Student: The target is a MerR HTH family regulatory protein from Pyrinomonas, possibly just one domain of it: MTTTAFVRLTDFDLDEPLAIEEVAEATGAHERLLHRLVQSGLLEAIWNEAGKPMLTTRTMLRFRRMQRLHRDLGVNFAGAAVILDLLDRIEQMRRELDNLHEKF

The starting minibinder is: MSAKKISKEELIERISSRYKGESFEIIKELLEAITEEEYEAALENAETAEELASLLAALVVEKRIEYGVEFDHDESIVEFLIKRMIKKALE

Here is the predicted structure of the unmutated complex.
């Protein structure tokens, strides 16, 4: 066994759909909260053939980050969503700068 | 036995054939680190594939600590995903 090894969540299929019940189990959140966040547009859902909302693994991971921000910073979930959107934009800008440096 | 009767070696082979990449090779090594005694105990204590997958995922999490494997996210989330992976392989 090597001395340090990492299991990365991004190696899993992030597009796999999960039922709301499964996400609630994995994250410890109440199902009602998850449904409310979907209804308010703070979590993106995909809809199966029966009209049941499903969350991708990617969305579950985003929700977990929102939970940590809510718990650790005391922001509400709308604020957490804004923070995550801003962090994503910062990362995108950093990648664009890296690409420009490589070209130069 | 109520849970699927599958050897540790067959389970690992099914996972290896479905899942490729560095993270899955690490998970495979952790599964291999589960002793035959631990695996047989899981089989005896599980009534369903869901229960067996849960027990085996918990063992993987224990082995990662022993082997110094890091997860890049909350342990409970990684454990949940490993459990789902194992359950699919049992089915």
């Amino acid at each position: 066994m090597t001395t340090t090894a990492f299991v990365r969540l991004t190696d899993f299929d992030l597009d796999e759909p999960l039922a709301i019940e499964e996400v609630a189990e994995a994250t410890g959140a109440h199902e009602r909260l998850l449904h409310r966040l979907v209804q308010s547009g703070l979590l993106e859902a995909i809809w199966n053939e029966a009209g049941k909302p499903m969350l991708t693994t990617r969305t579950m991971l985003r929700f977990r980050r929102m939970q940590r921000l809510h718990r650790d910073l005391g922001v509400n979930f709308a604020g957490a969503a804004v923070i995550l959107d801003l962090l994503d934009r910062i990362e995108q800008m950093r990648r664009e700068l890296d690409n420009l440096h490589e070209k130069f | 036995m109520s849970a699927k009767k599958i050897s540790k070696e067959e389970l690992i082979e099914r996972i290896s054939s479905r899942y490729k990449g560095e993270s899955f090779e690490i998970i495979k090594e952790l599964l291999e680190a589960i002793t035959e005694e631990e695996y047989e105990a899981a089989l005896e204590n599980a009534e369903t594939a869901e229960e067996l997958a849960s027990l085996l995922a918990a063992l993987v999490v224990e082995k990662r600590i022993e082997y110094g494997v890091e997860f890049d996210h909350d342990e409970s989330i990684v454990e949940f995903l490993i459990k789902r992976m194992i359950k699919k392989a049992l089915e």

How does it sit?

Tutor: Structures and outcomes here are all computed, so each verdict is a prediction rather than an assay result. The binder's strand, residues 70 to 72, pairs with the target's strand at Ala5 and Val7. Binder helix 2 lies against target Val7, Asp11 and Phe12. Helix 5 covers a hydrophobic patch around target Leu9, Phe12 and Leu18, with salt bridges at its edges. Each step is compared with the incumbent, the best design so far.

Student: What does p.Ile26Val/p.Tyr67Phe do?

Tutor: Predicted stability is essentially unchanged, so the incumbent stays. In helix 2, the shorter Val26 keeps target Ala5 and Val7 but no longer reaches Phe6, a contact that seems dispensable. Binder position 67 has no consistent target contact with either ring.

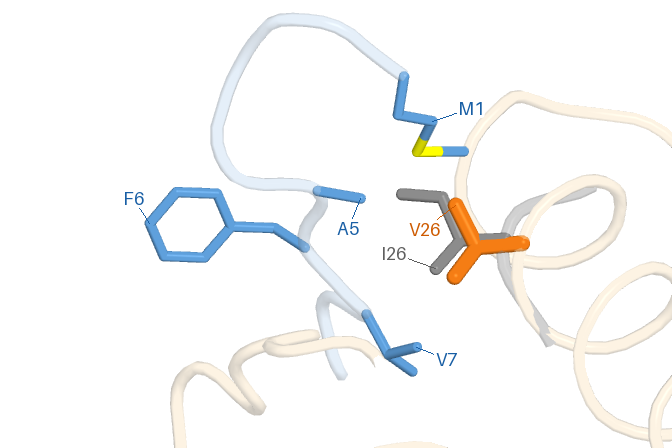
Close-up of p.Ile26Val near target Ala5, Phe6 and Val7, with the old side chain gray, the new one orange and target residues blue. Each close-up shows one of several predicted models, with close polar atoms joined by dashes; some don't hold up in repeat predictions, and the text doesn't count them.

Student: And p.Ser23Val/p.Val69Leu?

Tutor: The pair is predicted to destabilize the complex and is dropped. Binder Ser23 hydrogen-bonds to target Asp11 and the Arg8 backbone. Valine adds contact with target Phe12 but loses those bonds, while Leu69, in a binder loop, still touches target Ala5. The missing hydroxyl is a plausible cause, though neither replacement is tested alone.

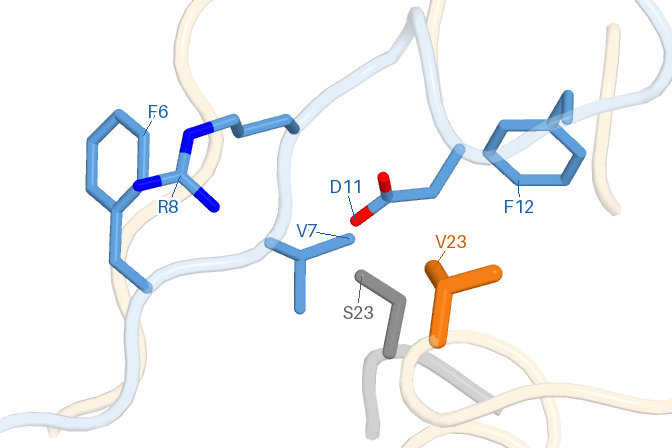
Position 23 in p.Ser23Val, with target Val7, Arg8, Asp11 and Phe12.

Student: What about p.Ile27Tyr/p.Ser76Asp?

Tutor: It makes no clear predicted difference and is not kept. Binder Tyr27 extends from target Val7 to Phe12. In helix 5, where Ser76 only grazes target Ala26, aspartate forms a salt bridge with target Arg64. Small contacts with the target's strand disappear elsewhere, perhaps offsetting the gains.

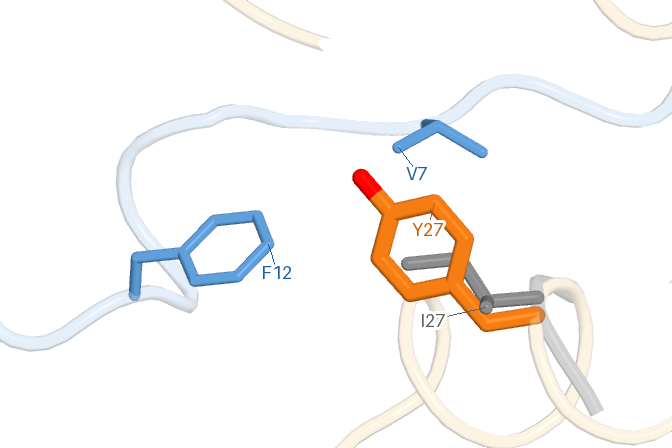
The p.Ile27Tyr replacement beside target Val7 and Phe12.

Student: How does p.Asp72Thr/p.His73Tyr fare?

Tutor: The complex is predicted to be about as stable as before, so nothing carries forward. Binder Thr72 preserves the strand pairing, while its other hydrogen bond moves from the backbone of target Leu9 to that of Val7. In the adjoining loop, Tyr73 keeps histidine's contacts with target Leu9 and Arg64 and also reaches Leu61, without evident benefit.

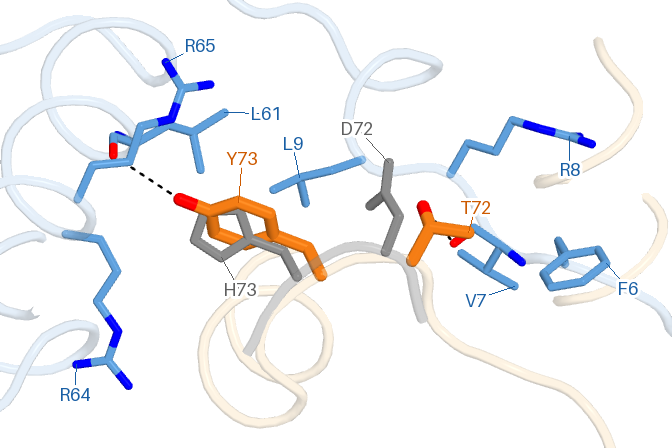
Both p.Asp72Thr and p.His73Tyr, with target Val7, Arg8, Leu9, Leu61 and Arg64.

Student: What happens with p.Glu70Lys/p.Val78Met?

Tutor: This is predicted to stabilize the complex and becomes the incumbent. Binder Lys70 makes the same backbone bonds and target Phe6 contact as glutamate. In helix 5, the longer Met78 touches target Val7 as well as Leu9. Fuller hydrophobic packing may help, but so might the charge reversal.

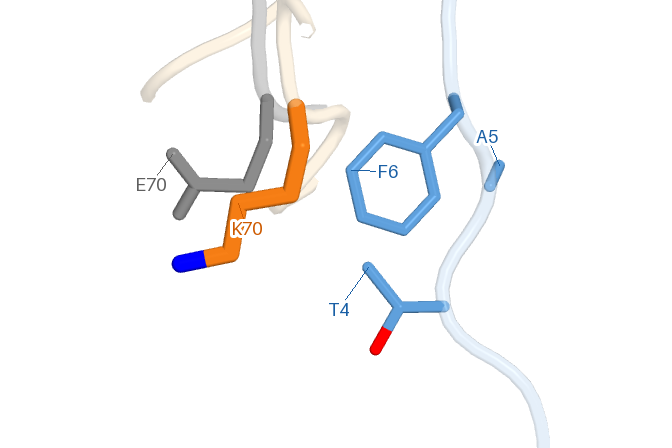
A view of p.Glu70Lys alongside target Thr4, Ala5 and Phe6.

Student: And p.Ile26Thr/p.His73Pro?

Tutor: Together they are predicted to stabilize the complex, and both are kept. Binder Thr26 gives up target Ala5 and Phe6, retaining Val7. Pro73 adds target Leu61 to histidine's Leu9 contact. Next door, binder Asp72 gains a backbone-to-backbone bond with target Leu9 and a salt bridge with Arg8. Proline's constrained backbone may help extend the strand pairing, although this step cannot separate the two replacements.

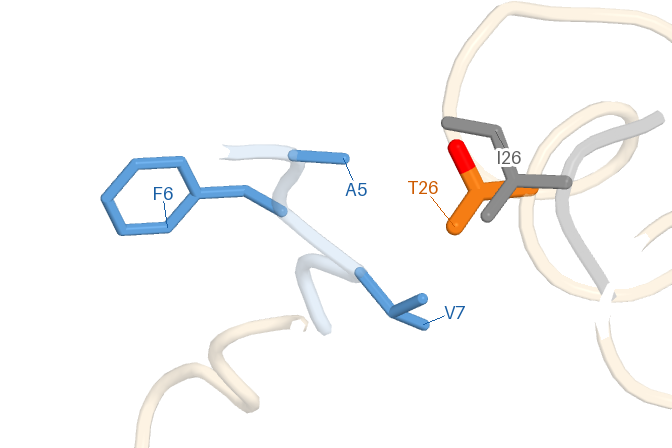
The p.Ile26Thr site next to target Ala5, Phe6 and Val7.

Student: What does p.Phe71Ile do by itself?

Tutor: The prediction is that it destabilizes the complex, so phenylalanine stays. That ring, in the middle of the binder's strand, rests on target Val7. Isoleucine touches target Leu9 instead, and binder Pro73 loses target Leu61. A smaller, branched side chain probably fills this space less well.

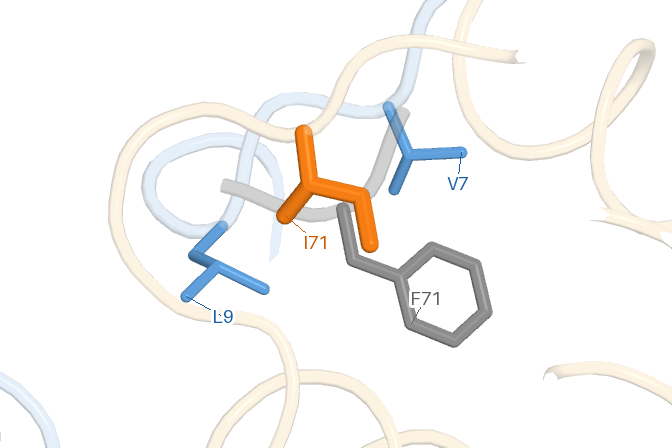
Close-up of p.Phe71Ile with target Val7 and Leu9.

Student: And p.Phe24Val?

Tutor: Predicted stability hardly moves, and the incumbent stands. Valine in helix 2 loses the ring's contact with target Asp11 but keeps Phe12. Binder Ser23 and Met85 now touch that phenylalanine while Ile27 and Met78 leave it, suggesting that the neighbors can repack.

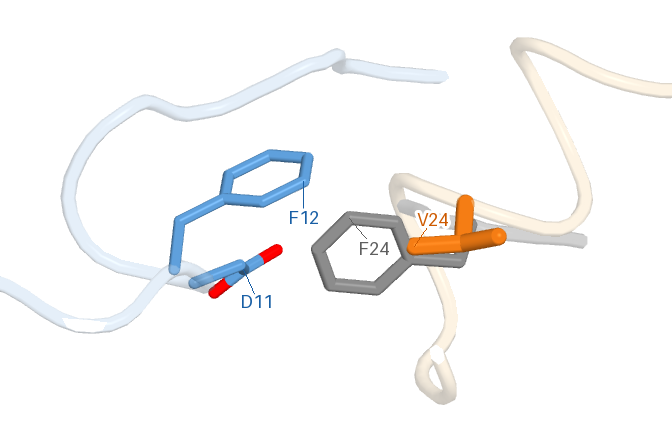
The p.Phe24Val replacement near target Asp11 and Phe12.

Student: How about p.Val69Ile/p.Arg84Tyr?

Tutor: That is predicted to destabilize the complex greatly and is discarded. Binder Arg84, in helix 5, forms salt bridges with target Glu16 and Glu22. Tyrosine still contacts target Leu18 and hydrogen-bonds to Glu16, but offers this acidic patch no positive charge. That is a likely cost, though binder Ile69 also loses valine's contact with target Phe6.

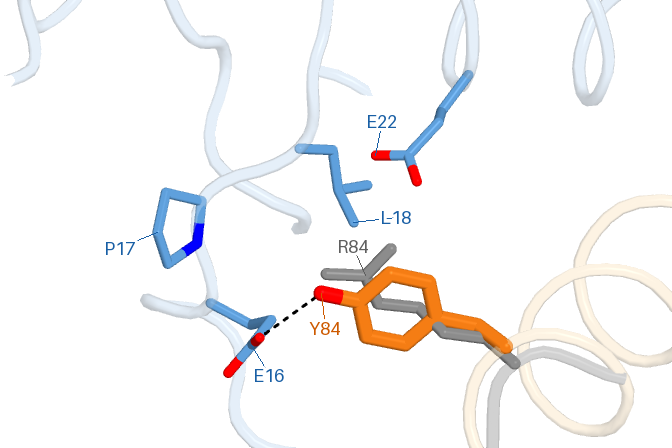
Position 84 in p.Arg84Tyr, with target Glu16, Leu18 and Glu22.

Student: What comes of p.Ser23Ile/p.Val69Phe?

Tutor: A large destabilization is predicted, and neither is kept. The binder has no reliable placement, so its new contacts cannot be read. Isoleucine cannot make Ser23's side-chain hydrogen bonds, and phenylalanine may crowd the spot where Val69 meets target Ala5 and Phe6. Either could be responsible.

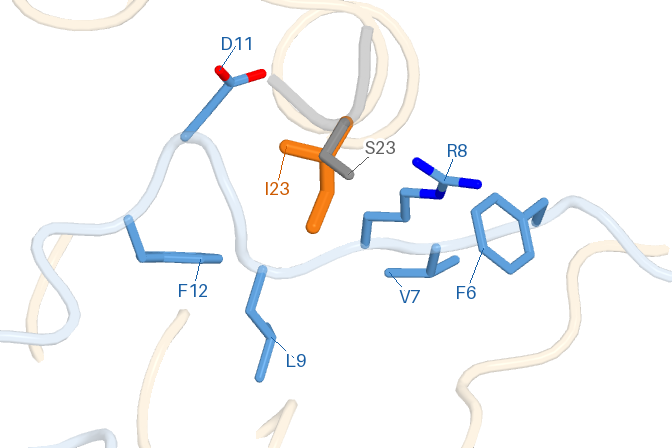
The p.Ser23Ile site with target Val7, Arg8, Asp11 and Phe12.

Student: And p.Ala3Val/p.Ile6Val?

Tutor: These are predicted to stabilize the complex and join the incumbent. Both lie in the binder's N-terminal loop, with no sustained target contact before or after. The contacts do not explain the gain.

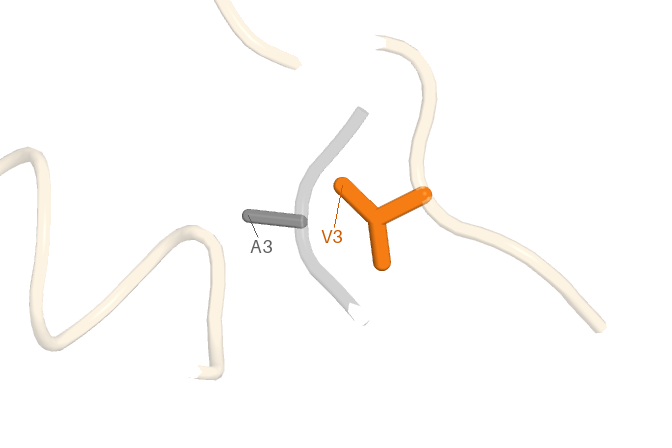
The p.Ala3Val replacement, with the old binder laid onto the new pose and no target residue close enough to draw.

Student: What does p.Leu81Met do?

Tutor: Methionine is predicted to stabilize the complex, so it carries forward. From helix 5 it meets the same target residues as leucine: Leu9, Phe12 and Met60. Nearby, binder Ile77 gains target Leu9, and Phe80 trades target Met60 for Glu25. A flexible, unbranched hydrophobic chain may simply fit this patch better.

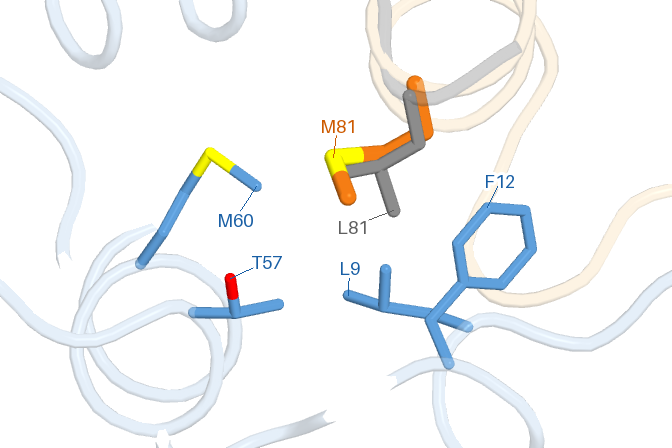
A view of p.Leu81Met among target Leu9, Phe12, Thr57 and Met60.

Student: And p.Pro73Leu?

Tutor: It is predicted to destabilize the complex sharply, and proline remains. Leucine still touches target Leu9 and Leu61, but the loop's backbone bond to target Arg68 disappears, as does binder Asp72's backbone pairing with target Leu9. Since the side-chain partners are unchanged, loop shape looks the likelier explanation.

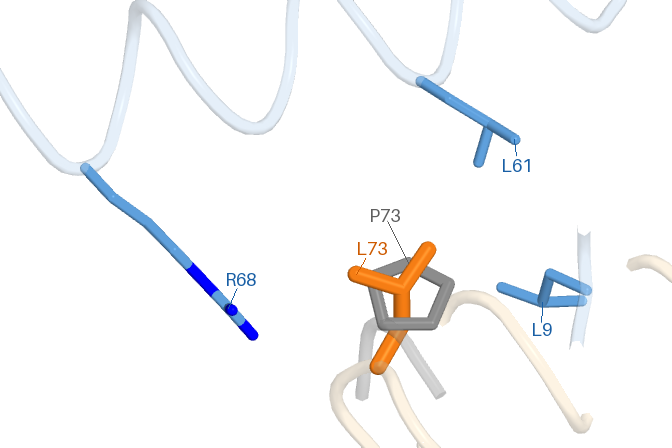
Close-up of p.Pro73Leu with target Leu9, Leu61 and Arg68.

Student: What about p.Thr26Gln/p.Asp72Ala?

Tutor: The predicted effect is about neutral, leaving the incumbent in place. Binder Gln26 touches target Ala5 instead of Val7. Ala72 loses the salt bridge with target Arg8 but keeps the backbone bonds to Val7 and Leu9. This suggests that the pairing matters more here than the charge.

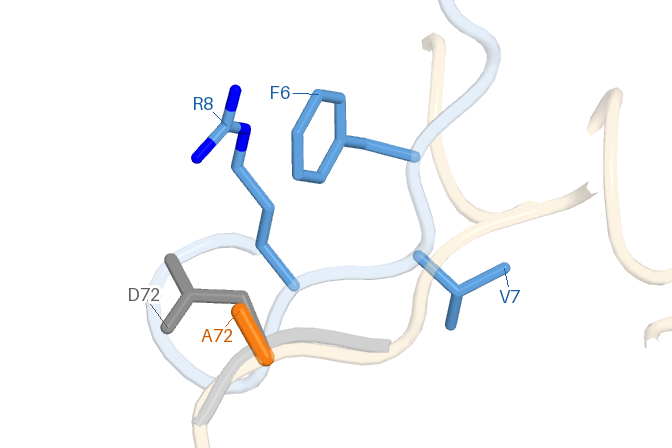
The p.Asp72Ala replacement beside target Phe6, Val7 and Arg8.

Student: How does p.Pro73Trp fare?

Tutor: Tryptophan is predicted to destabilize the complex and is set aside. Its large ring adds target Arg64 and Arg65 to Leu9 and Leu61. However, the backbone bond to target Arg68 goes, and binder Asp72 loses both its pairing with target Leu9 and its salt bridge. The broader contact may compensate only partly.

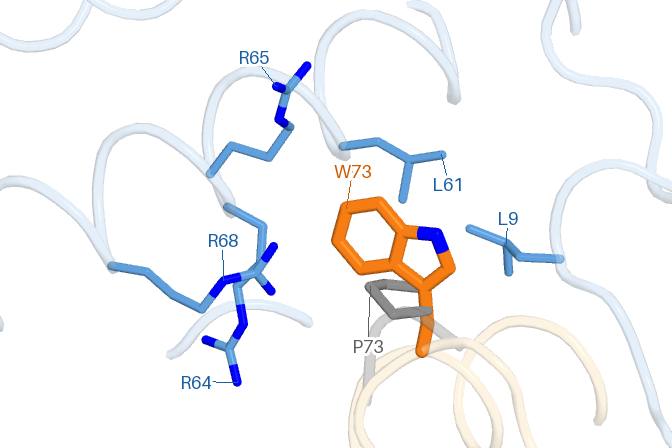
Position 73 in p.Pro73Trp, with target Leu9, Leu61, Arg64, Arg65 and Arg68.

Student: And p.Met81Glu?

Tutor: The complex is predicted to be destabilized, so methionine stays. Glutamate reaches the same target Leu9, Phe12 and Met60, but placing a charge among hydrophobic groups probably costs it favorable contact with water. Binder Arg84 also loses its salt bridge with target Glu22.

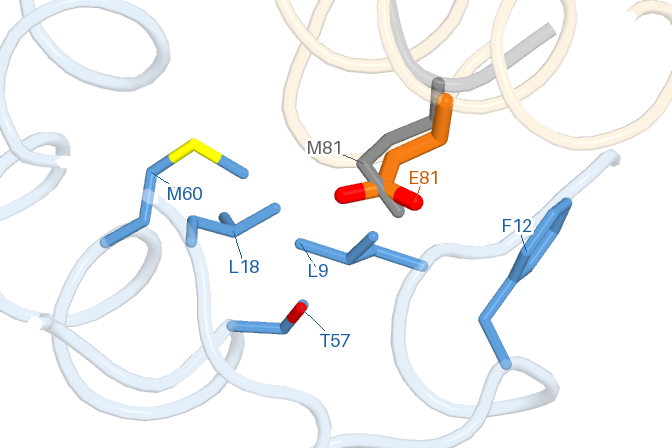
The p.Met81Glu replacement amid target Leu9, Phe12, Leu18 and Met60.

Student: What does p.Pro73Ser do?

Tutor: Serine is predicted to destabilize the complex severely and is not kept. It retains target Leu9 but loses Leu61 and the backbone bond to Arg68. Binder Asp72 again loses its pairing with target Leu9. Leucine, tryptophan and serine all share that loss, which supports a role for proline in shaping the loop.

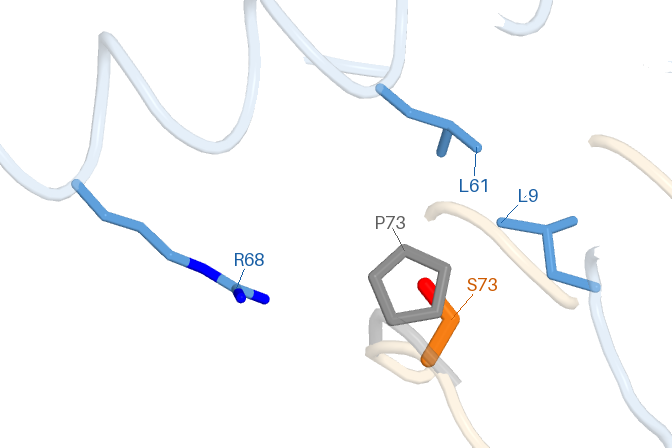
A view of p.Pro73Ser with target Leu9, Leu61 and Arg68.

Student: Which design is best overall?

Tutor: The one carrying p.Ala3Val/p.Ile6Val/p.Ile26Thr/p.Glu70Lys/p.His73Pro/p.Val78Met/p.Leu81Met. It has a confidently modelled interface and is predicted to form a far more stable complex than the start.

Its sequence is: MSVKKVSKEELIERISSRYKGESFETIKELLEAITEEEYEAALENAETAEELASLLAALVVEKRIEYGVKFDPDESIMEFMIKRMIKKALE

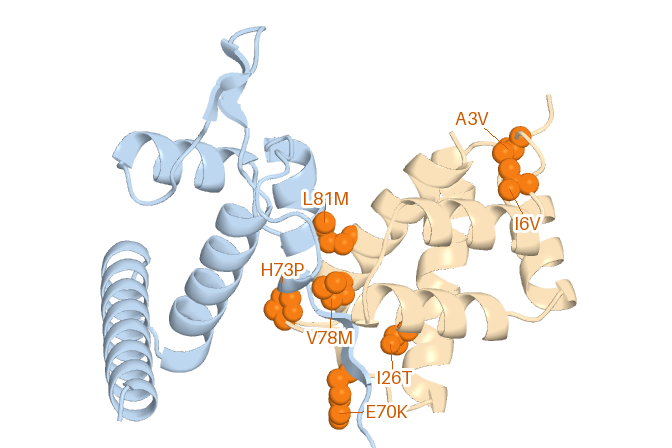
The whole final complex, target pale blue and binder pale orange, with side chains that differ from the start as orange spheres.

Student: So what does this target want from a binder?

Tutor: The predictions favor a strand at binder positions 70 to 72 paired with target Ala5, Val7 and Leu9, with phenylalanine at 71 and proline following at 73. They favor hydrophobic side chains along helix 5, at 77, 78, 80 and 81, covering target Leu9, Phe12, Leu18 and Met60, with methionine preferred at 81.

Around that core, the best model matches charges: binder Asp74 faces target Arg64 and Arg68, while binder Lys83, Arg84 and Lys88 face target Glu25, Glu22 and Glu16. Of these, only Arg84 is varied, and never alone. A small hydrogen-bonding residue at binder 23 and valine at 69 also look preferable, though that evidence comes from paired replacements. Binder positions 24, 26, 27 and the side chain at 72 appear more tolerant.

The predictions argue against replacing Pro73, swapping Phe71 for a smaller branched residue, or putting a negative charge at 81. With less certainty, they also discourage removing the positive charge at 84 or placing larger hydrophobic residues at 23 and 69 together.